Biochemist: The target is translation initiation factor IF-1 from Verrucomicrobiota: MAREDAIKAEGSVVEALPNTVYRVELANGHQVMAHFKRRAMAREIRLVPGDKVILEMTPFDLSTGCIIWNQEKV

The starting antibody Fv, with heavy (HC) and light (LC) chains each numbered sequentially, is: VH: QVQLVQSGAEVKKPGSSVKVSCKTSGGSFSNLNLNWVRQAPGQGPEWMGRVILVFDMINYAQKFQGRITITADKSTSTAYMELSSLTSEDTAIYYCARKNKKLARLALAYWGQGTLVTVSS VL: QSVLTQPPSASGTPGQRVTISCSGSSSNIGSYGANWYQHLPGTAPKLLMSSNDKRASGVPARFSGSKSGTSASLAISGLRSEDEADYYCASPDRSTWEWVFGGGTKLTVL

Structure prediction before any mutation:
């Protein structure tokens, strides 16, 4: 119940960082250090600058988040 | 340097409302993640709610849901907390508080001076 | 009915070591650790410790903290009369997305 009140926001990847971390910029200019929630996704998916994602963050820490969705490339 | 300056003490009758202000300075207002906490005599602090301006997000503690309204005014860099249907159990010192991004991610480091609200007939 | 449990009082004599406990759950202290505040009457709460053992700026080294499982502890060594205050613990809670607090411990320096 309370976990469903987490912040969800759309963003674009700015930079791929070591250890499968990405810097993501939201539409409002806020930047978040993000990673995929599941390890398998992190190993199989490689994002590049410009890729679209949806992040999940807690209201306690807006500097980090989890990638819960990414745009598929066609 | 972050500063939080609150409105002055208030005496209220049961059934009325109170609106406490918290003017912020020394930090980015647009990145405001401001929390309201109260402490009644002889009790521990109690979290009431928050506003996160970058997401236009407001959350309330379940205990206060339906009686509390949190707002913010960007032009004056001021946040407000309004509590309605007051009873004597609402007599407390009300604080606004925010995180220090430089120290710890998960701690409320900056506190306003507090606003004493006394509810009596 | 505070979410975190603290003893209501503690005491010590100058120069001694005192500890204050704080008991929580897996959704708060177990997940995020504890923060500690010193509260003097008529003033705002002052952050002493964050993330269990990280002293806030200007806090003397005689203040220390620790966590074990879902419980946290604040220790004050070299106790001074100026340490007489209320102390309370706090933590985020991931089950409610709220900040939760202890009921406070009144420390008396004898």
């Amino acid at each position: 119940m309370a976990r469903e009140d987490a912040i969800k926001a759309e963003g674009s990847v700015v930079e791929a960082l070591p250890n499968t971390v990405y810097r993501v910029e939201l539409a409002n200019g806020h930047q978040v250090m993000a990673h995929f929630k599941r390890r398998a996704m992190a190993r199989e998916i490689r994002l590049v600058p410009g890729d679209k994602v949806i992040l999940e963050m807690t209201p306690f820490d807006l500097s980090t988040g989890c990638i819960i969705w990414n745009q598929e490339k066609v | 340097q972050v500063q939080l300056v609150q409105s002055g003490a208030e005496v209220k009758k049961p059934g009325s409302s109170v609106k406490v202000s918290c003017k912020t300075s020394g930090g980015s207002f647009s990145n405001l993640n401001l929390n309201w906490v109260r402490q009644a005599p002889g009790q521990g602090p109690e979290w009431m709610g928050r506003v996160i301006l970058v997401f236009d997000m407001i959350n309330y503690a379940q205990k206060f849901q339906g009686r509390i309204t949190i707002t913010a005014d960007k032009s004056t860099s001021t946040a407000y907390m309004e509590l309605s249907s007051l009873t004597s159990e609402d007599t407390a010192i009300y604080y606004c508080a925010r995180k220090n991004k430089k120290l710890a991610r998960l701690a409320l480091a900056y506190w306003g001076q507090g606003t004493l609200v006394t509810v009596s007939s | 009915q505070s979410v975190l449990t603290q003893p209501p009082s503690a005491s010590g004599t100058p120069g001694q070591r005192v500890t204050i406990s704080c008991s929580g759950s897996s959704s708060n202290i177990g997940s995020y650790g504890a923060n500690w505040y010193q509260h003097l009457p008529g003033t705002a709460p002052k952050l002493l410790m964050s993330s269990n053992d990280k002293r806030a700026s200007g806090v003397p080294a005689r203040f220390s903290g620790s966590k074990s499982g879902t419980s946290a502890s604040l220790a004050i060594s070299g106790l001074r009369s100026e340490d007489e205050a209320d102390y309370y613990c706090a933590s985020p809670d991931r089950s409610t997305w709220e900040w939760v607090f202890g009921g406070g411990t009144k420390l008396t320096v004898l």

All structures and binding outcomes here are computed predictions, not measurements.

What does HC Asn59Asp, in CDR-H2, do?

Structural biologist: Asn59 has no assignable contacts, since the starting design lacks a reliable pose. The change is favored by the calculation and is carried forward. Asp59 forms a salt bridge with target Arg3, which probably helps anchor the target's N-terminus.

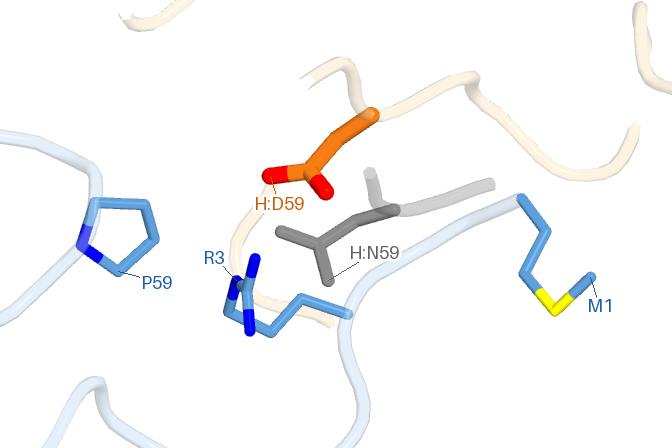
HC Asn59Asp near target Met1, Arg3 and Pro59, with the old side chain gray, the new one orange and target residues blue. These views use one predicted model apiece and draw its polar contacts as dashes; a bond that most other predictions lack is treated as absent in the text.

Biochemist: And HC Arg50Phe, in the same loop?

Structural biologist: Arg50 rests against target Pro59. The variant scores far below the best design so far, with no dependable pose. A rigid ring may fit poorly where a flexible, charged chain lies.

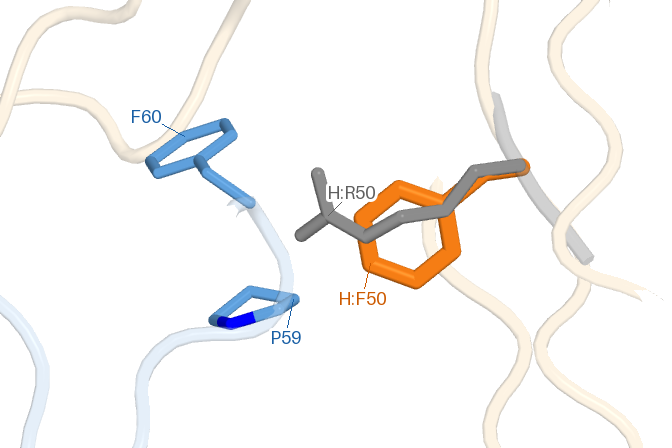
HC Arg50Phe beside target Pro59 and Phe60.

Biochemist: What about HC Leu106Ala, in CDR-H3?

Structural biologist: Leu106 packs against target Asp61. Alanine is predicted to destabilize the complex, and the pose becomes uncertain. A methyl group is probably too short to maintain that packing.

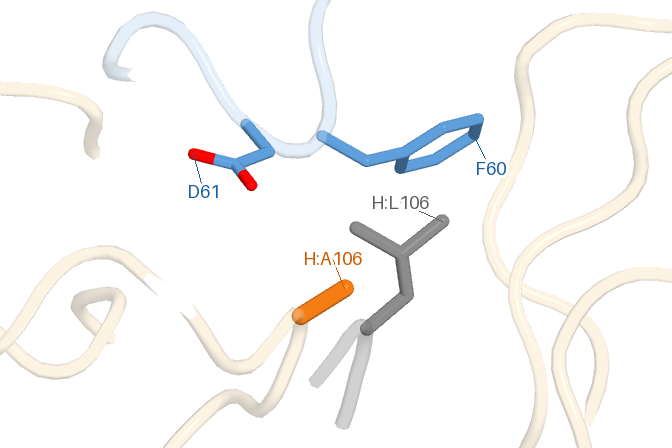
HC Leu106Ala with target Phe60 and Asp61.

Biochemist: How does HC Arg50Lys/Ile52Arg fare?

Structural biologist: Both original residues touch target Pro59, and Ile52 also meets target Leu62. The pair is strongly disfavored by the calculation, and no clear pose emerges. Putting a charge against that nonpolar patch could be costly, though the two effects can't be separated.

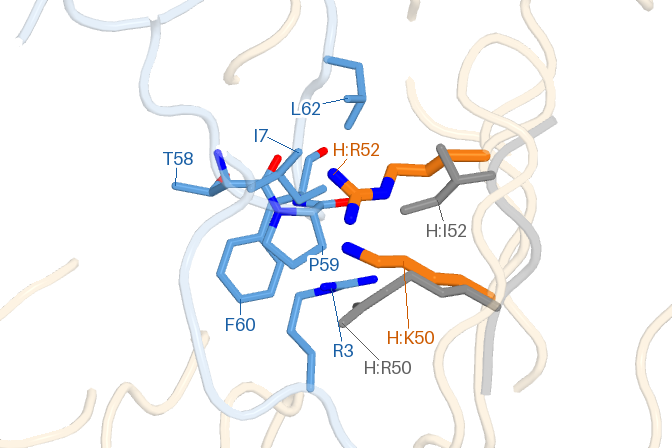
HC Arg50Lys/Ile52Arg, overlaid on the earlier pose, near target Pro59, Phe60 and Leu62.

Biochemist: What happens with LC Trp97Gly, in CDR-L3?

Structural biologist: Trp97 spreads across target Arg3, Asp5, Ala6, Thr58, Pro59 and Phe60, and hydrogen-bonds to the target's Glu4 backbone. The variant scores about level with the best design so far, so tryptophan stays. Glycine only grazes target Phe60. The contacts don't explain this tolerance, but evidently a broad footprint need not be essential.

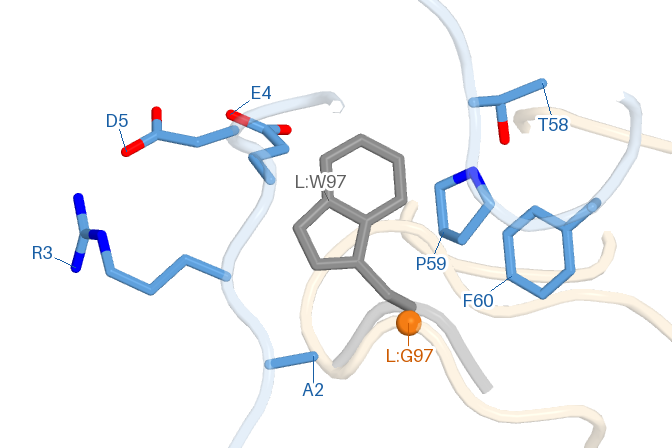
LC Trp97Gly among target Arg3, Glu4, Asp5, Thr58, Pro59 and Phe60.

Biochemist: And HC Arg50Trp?

Structural biologist: This again replaces the arginine lying on target Pro59. It is predicted to destabilize the complex severely, leaving no trustworthy pose. As with phenylalanine, the ring may be the wrong shape, or arginine's charged tip may be missed.

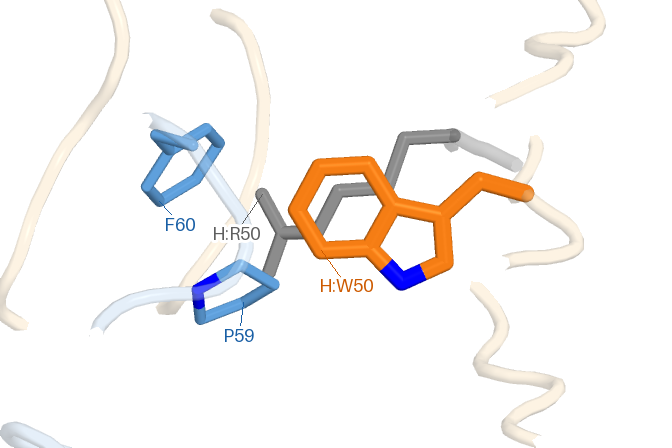
HC Arg50Trp next to target Pro59 and Phe60.

Biochemist: What does LC Pro92Leu do?

Structural biologist: Pro92, in CDR-L3, sits against target Phe60. The calculation heavily disfavors leucine and cannot place the antibody reliably. Proline may both shape the loop and leave room for the target's ring.

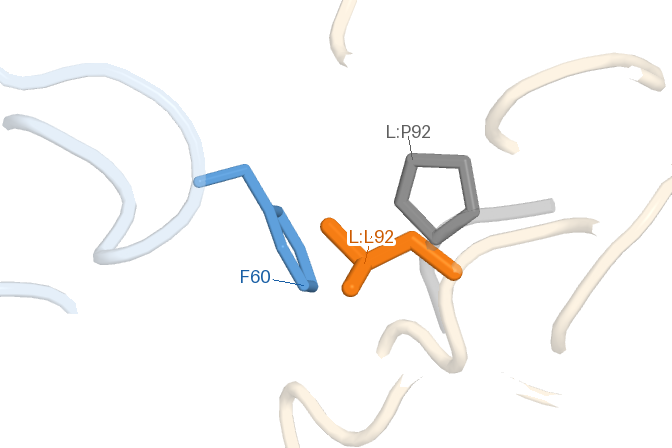
LC Pro92Leu, overlaid on the earlier pose, with target Phe60.

Biochemist: How about HC Asp59Asn/Lys99Ser?

Structural biologist: Asp59 makes a salt bridge with target Arg3, and Lys99, in CDR-H3, makes one with target Asp61. The variant scores below the best design so far. Neither replacement keeps a steady contact; LC Tyr32 also leaves target Phe60, and LC Trp97 leaves target Ala6. Losing the charge pairs is the likely cause, though their shares are unknown.

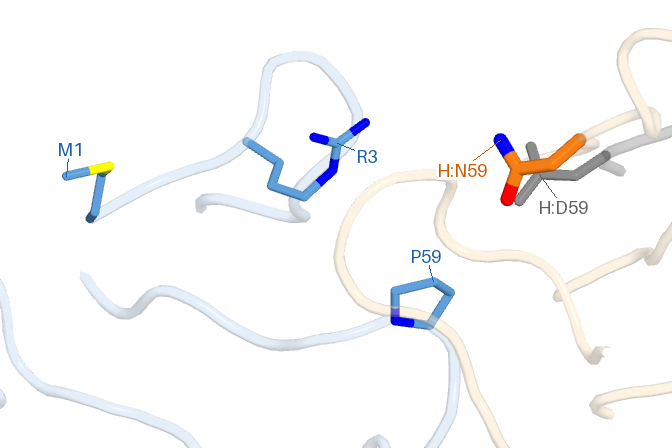
HC Asp59Asn near target Met1, Arg3 and Pro59.

Biochemist: And HC Ile52Asp with LC Trp99Leu?

Structural biologist: Ile52 lies on target Pro59 and Leu62, while Trp99, in CDR-L3, contacts target Phe60. Together the changes are predicted to destabilize the complex greatly, and the pose is unresolved. Either a carboxylate on a nonpolar surface or the missing aromatic ring could be responsible.

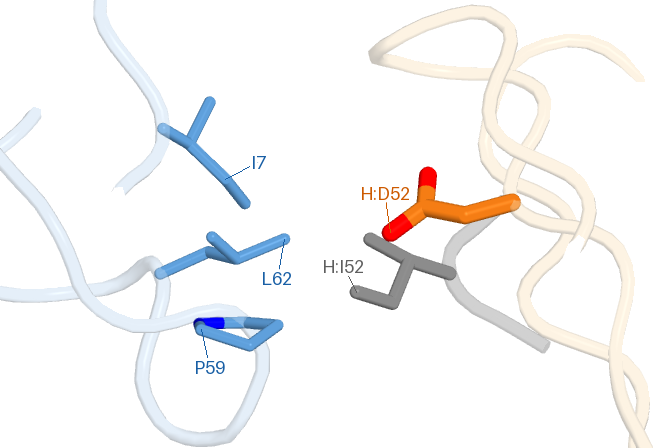
HC Ile52Asp facing target Ile7, Pro59 and Leu62.

Biochemist: What about HC Lys101Pro?

Structural biologist: Lys101, in CDR-H3, has no lasting contact with the target. Proline is strongly favored by the calculation and joins Asp59 in the best design so far. It makes no steady contact either, so any explanation is indirect. It may stiffen the loop that presents HC Lys99 and Leu106.

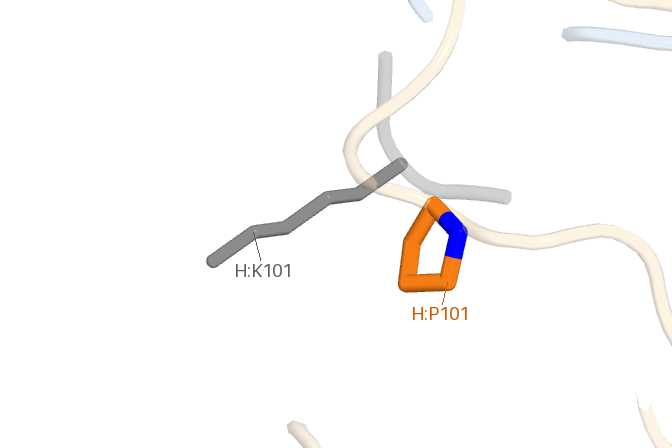
HC Lys101Pro, with no target residue close enough to draw.

Biochemist: How does LC Trp99Phe fare?

Structural biologist: Trp99 leans on target Phe60. Phenylalanine scores far below it and gives no convincing pose. Aromatic character alone seems insufficient; the larger indole may be needed to fill this space.

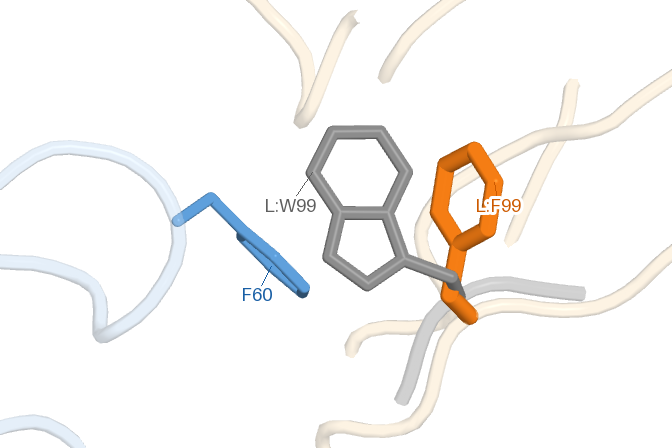
LC Trp99Phe, overlaid on the earlier pose, beside target Phe60.

Biochemist: And HC Arg50Trp with LC Ser95Met?

Structural biologist: Arg50 contacts target Pro59, and Ser95, in CDR-L3, just brushes target Met1. The calculation disfavors this variant sharply, and the pose is uncertain. Arg50Trp did the same alone in the earlier design, so it could account for the result without any effect from methionine.

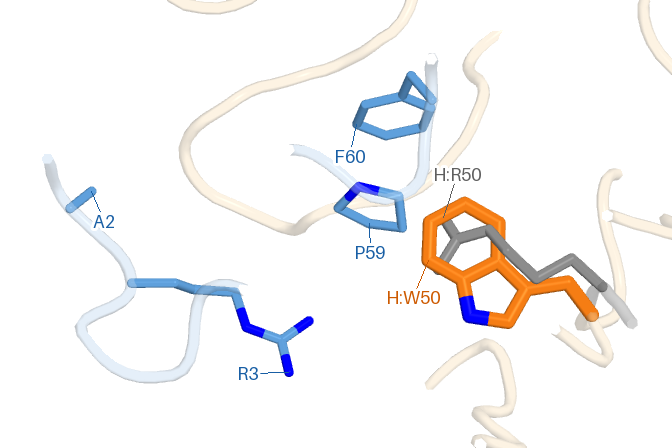
HC Arg50Trp with target Ala2, Arg3, Pro59 and Phe60.

Biochemist: What happens with HC Asp59Ala and LC Glu98Asp together?

Structural biologist: Asp59 pairs with target Arg3, while Glu98, in CDR-L3, packs against target Ala2 and hydrogen-bonds to its backbone. The predicted destabilization is large. Ala59 holds no steady contact, and the shorter Asp98 only skims target Phe60. Two holds on the target's N-terminus vanish together, which probably explains the drop.

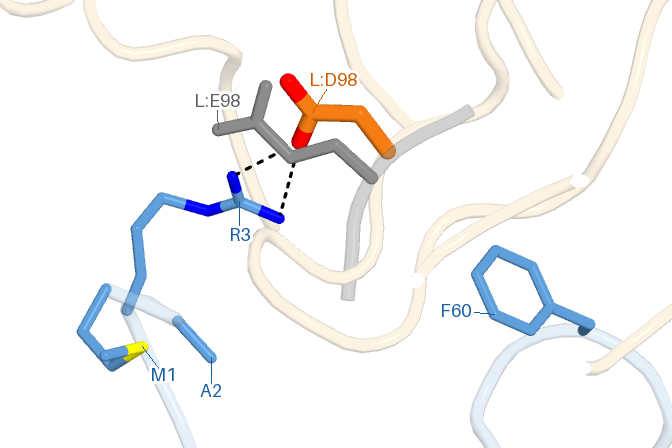
LC Glu98Asp near target Met1, Ala2, Arg3 and Phe60.

Biochemist: What about HC Asn33Gln, in CDR-H1?

Structural biologist: Asn33 hydrogen-bonds to the backbone of target Pro59. Glutamine is disfavored by the calculation. It keeps that bond, and HC Tyr60 even gains a backbone-to-backbone bond with target Ala2, so the contacts don't account for the loss. Perhaps the longer chain is strained.

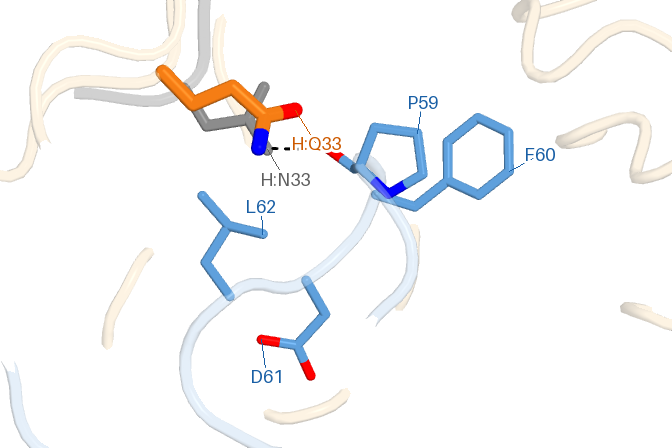
HC Asn33Gln by target Pro59, Phe60, Asp61 and Leu62.

Biochemist: And HC Asp59Asn/Arg105His?

Structural biologist: Asp59 forms the salt bridge with target Arg3, whereas Arg105, in CDR-H3, has no regular target contact. The variant scores below the best design so far. Neither new residue engages the target steadily. The lost bridge is the likelier cause, given the earlier gain from Asn59Asp, though histidine may contribute.

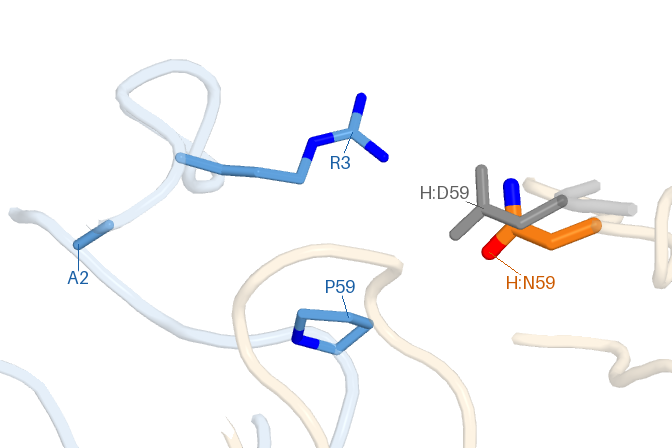
HC Asp59Asn beside target Ala2, Arg3 and Pro59.

Biochemist: How does HC Phe55Asp do?

Structural biologist: Phe55, in CDR-H2, nestles among target Ile7, Leu26, Met57 and Leu62. Aspartate is predicted to destabilize the complex badly, and no reliable pose remains. A small charged group probably neither fills this hydrophobic patch nor tolerates burial there.

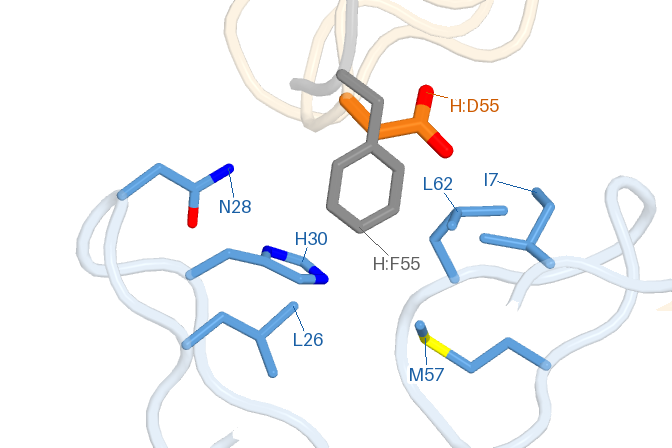
HC Phe55Asp, overlaid on the earlier pose, among target Ile7, Leu26, Met57 and Leu62.

Biochemist: What about HC Asn31Thr?

Structural biologist: Asn31, in CDR-H1, lightly touches target His30. The calculation is essentially indifferent, so asparagine stays. Threonine makes the same glancing contact, suggesting that this position contributes little.

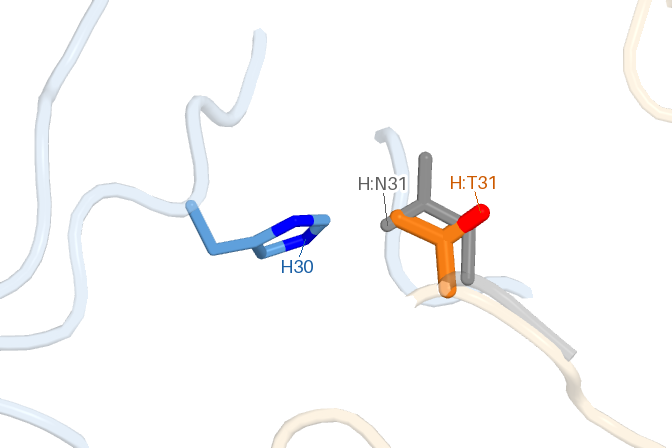
HC Asn31Thr near target His30.

Biochemist: And HC Leu32Gly/Met57Leu?

Structural biologist: Leu32, in CDR-H1, has no steady target contact, and Met57, in CDR-H2, packs against target Ile7. The pair is predicted to stabilize the complex and is kept. Gly32 stays out of contact and Leu57 only grazes target Arg3 and Ile7, but HC Ile52 now reaches target Ile7. The loops may settle more snugly, though neither change can be credited alone.

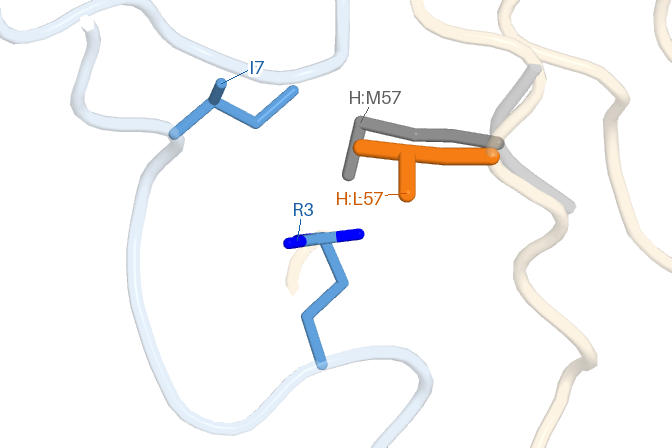
HC Met57Leu with target Arg3 and Ile7.

Biochemist: Which design comes out best overall?

Structural biologist: The one carrying HC Leu32Gly/Met57Leu/Asn59Asp/Lys101Pro. It scores far above the start and has a confidently predicted interface. Its sequence is: VH: QVQLVQSGAEVKKPGSSVKVSCKTSGGSFSNGNLNWVRQAPGQGPEWMGRVILVFDLIDYAQKFQGRITITADKSTSTAYMELSSLTSEDTAIYYCARKNPKLARLALAYWGQGTLVTVSS VL: QSVLTQPPSASGTPGQRVTISCSGSSSNIGSYGANWYQHLPGTAPKLLMSSNDKRASGVPARFSGSKSGTSASLAISGLRSEDEADYYCASPDRSTWEWVFGGGTKLTVL

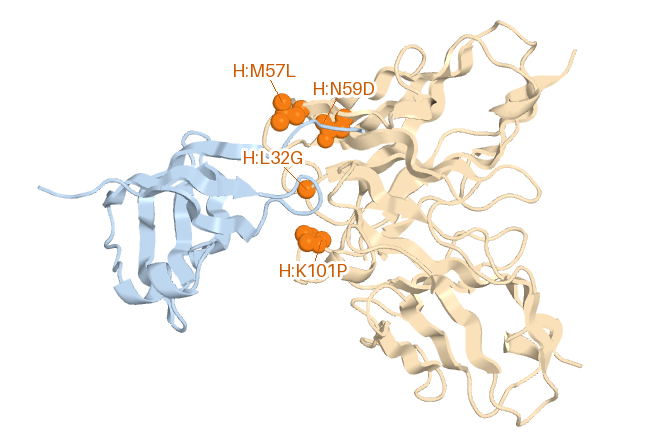
The final complex, with the target pale blue, the binder pale orange and side chains that differ from the start as orange spheres.

Biochemist: So what does this target want from a binder?

Structural biologist: The predictions favor close packing around the target's loop from Pro59 to Leu62. HC Arg50 and a nonpolar Ile52 lie against its Pro59, while the short amide of HC Asn33 bonds to the backbone. LC Pro92, the large ring of LC Trp99 and HC Leu106 surround target Phe60. Nearby, HC Phe55 supplies hydrophobic bulk to target Ile7, Ala9, Leu26, Met57 and Leu62.

They also favor complementary charge: an acid at HC 59 for target Arg3, and probably a base at HC 99 for target Asp61. Proline at HC 101 is strongly favored without steadily touching the target, whereas LC 97 and HC 31 tolerate the changes tried.

The calculations argue against aromatic rings at HC 50, a neutral residue at HC 59, a longer amide at HC 33, leucine at LC 92, and smaller side chains at HC 106 or LC 99. They also disfavor charge on the hydrophobic patch, at HC 55 and probably at HC 52.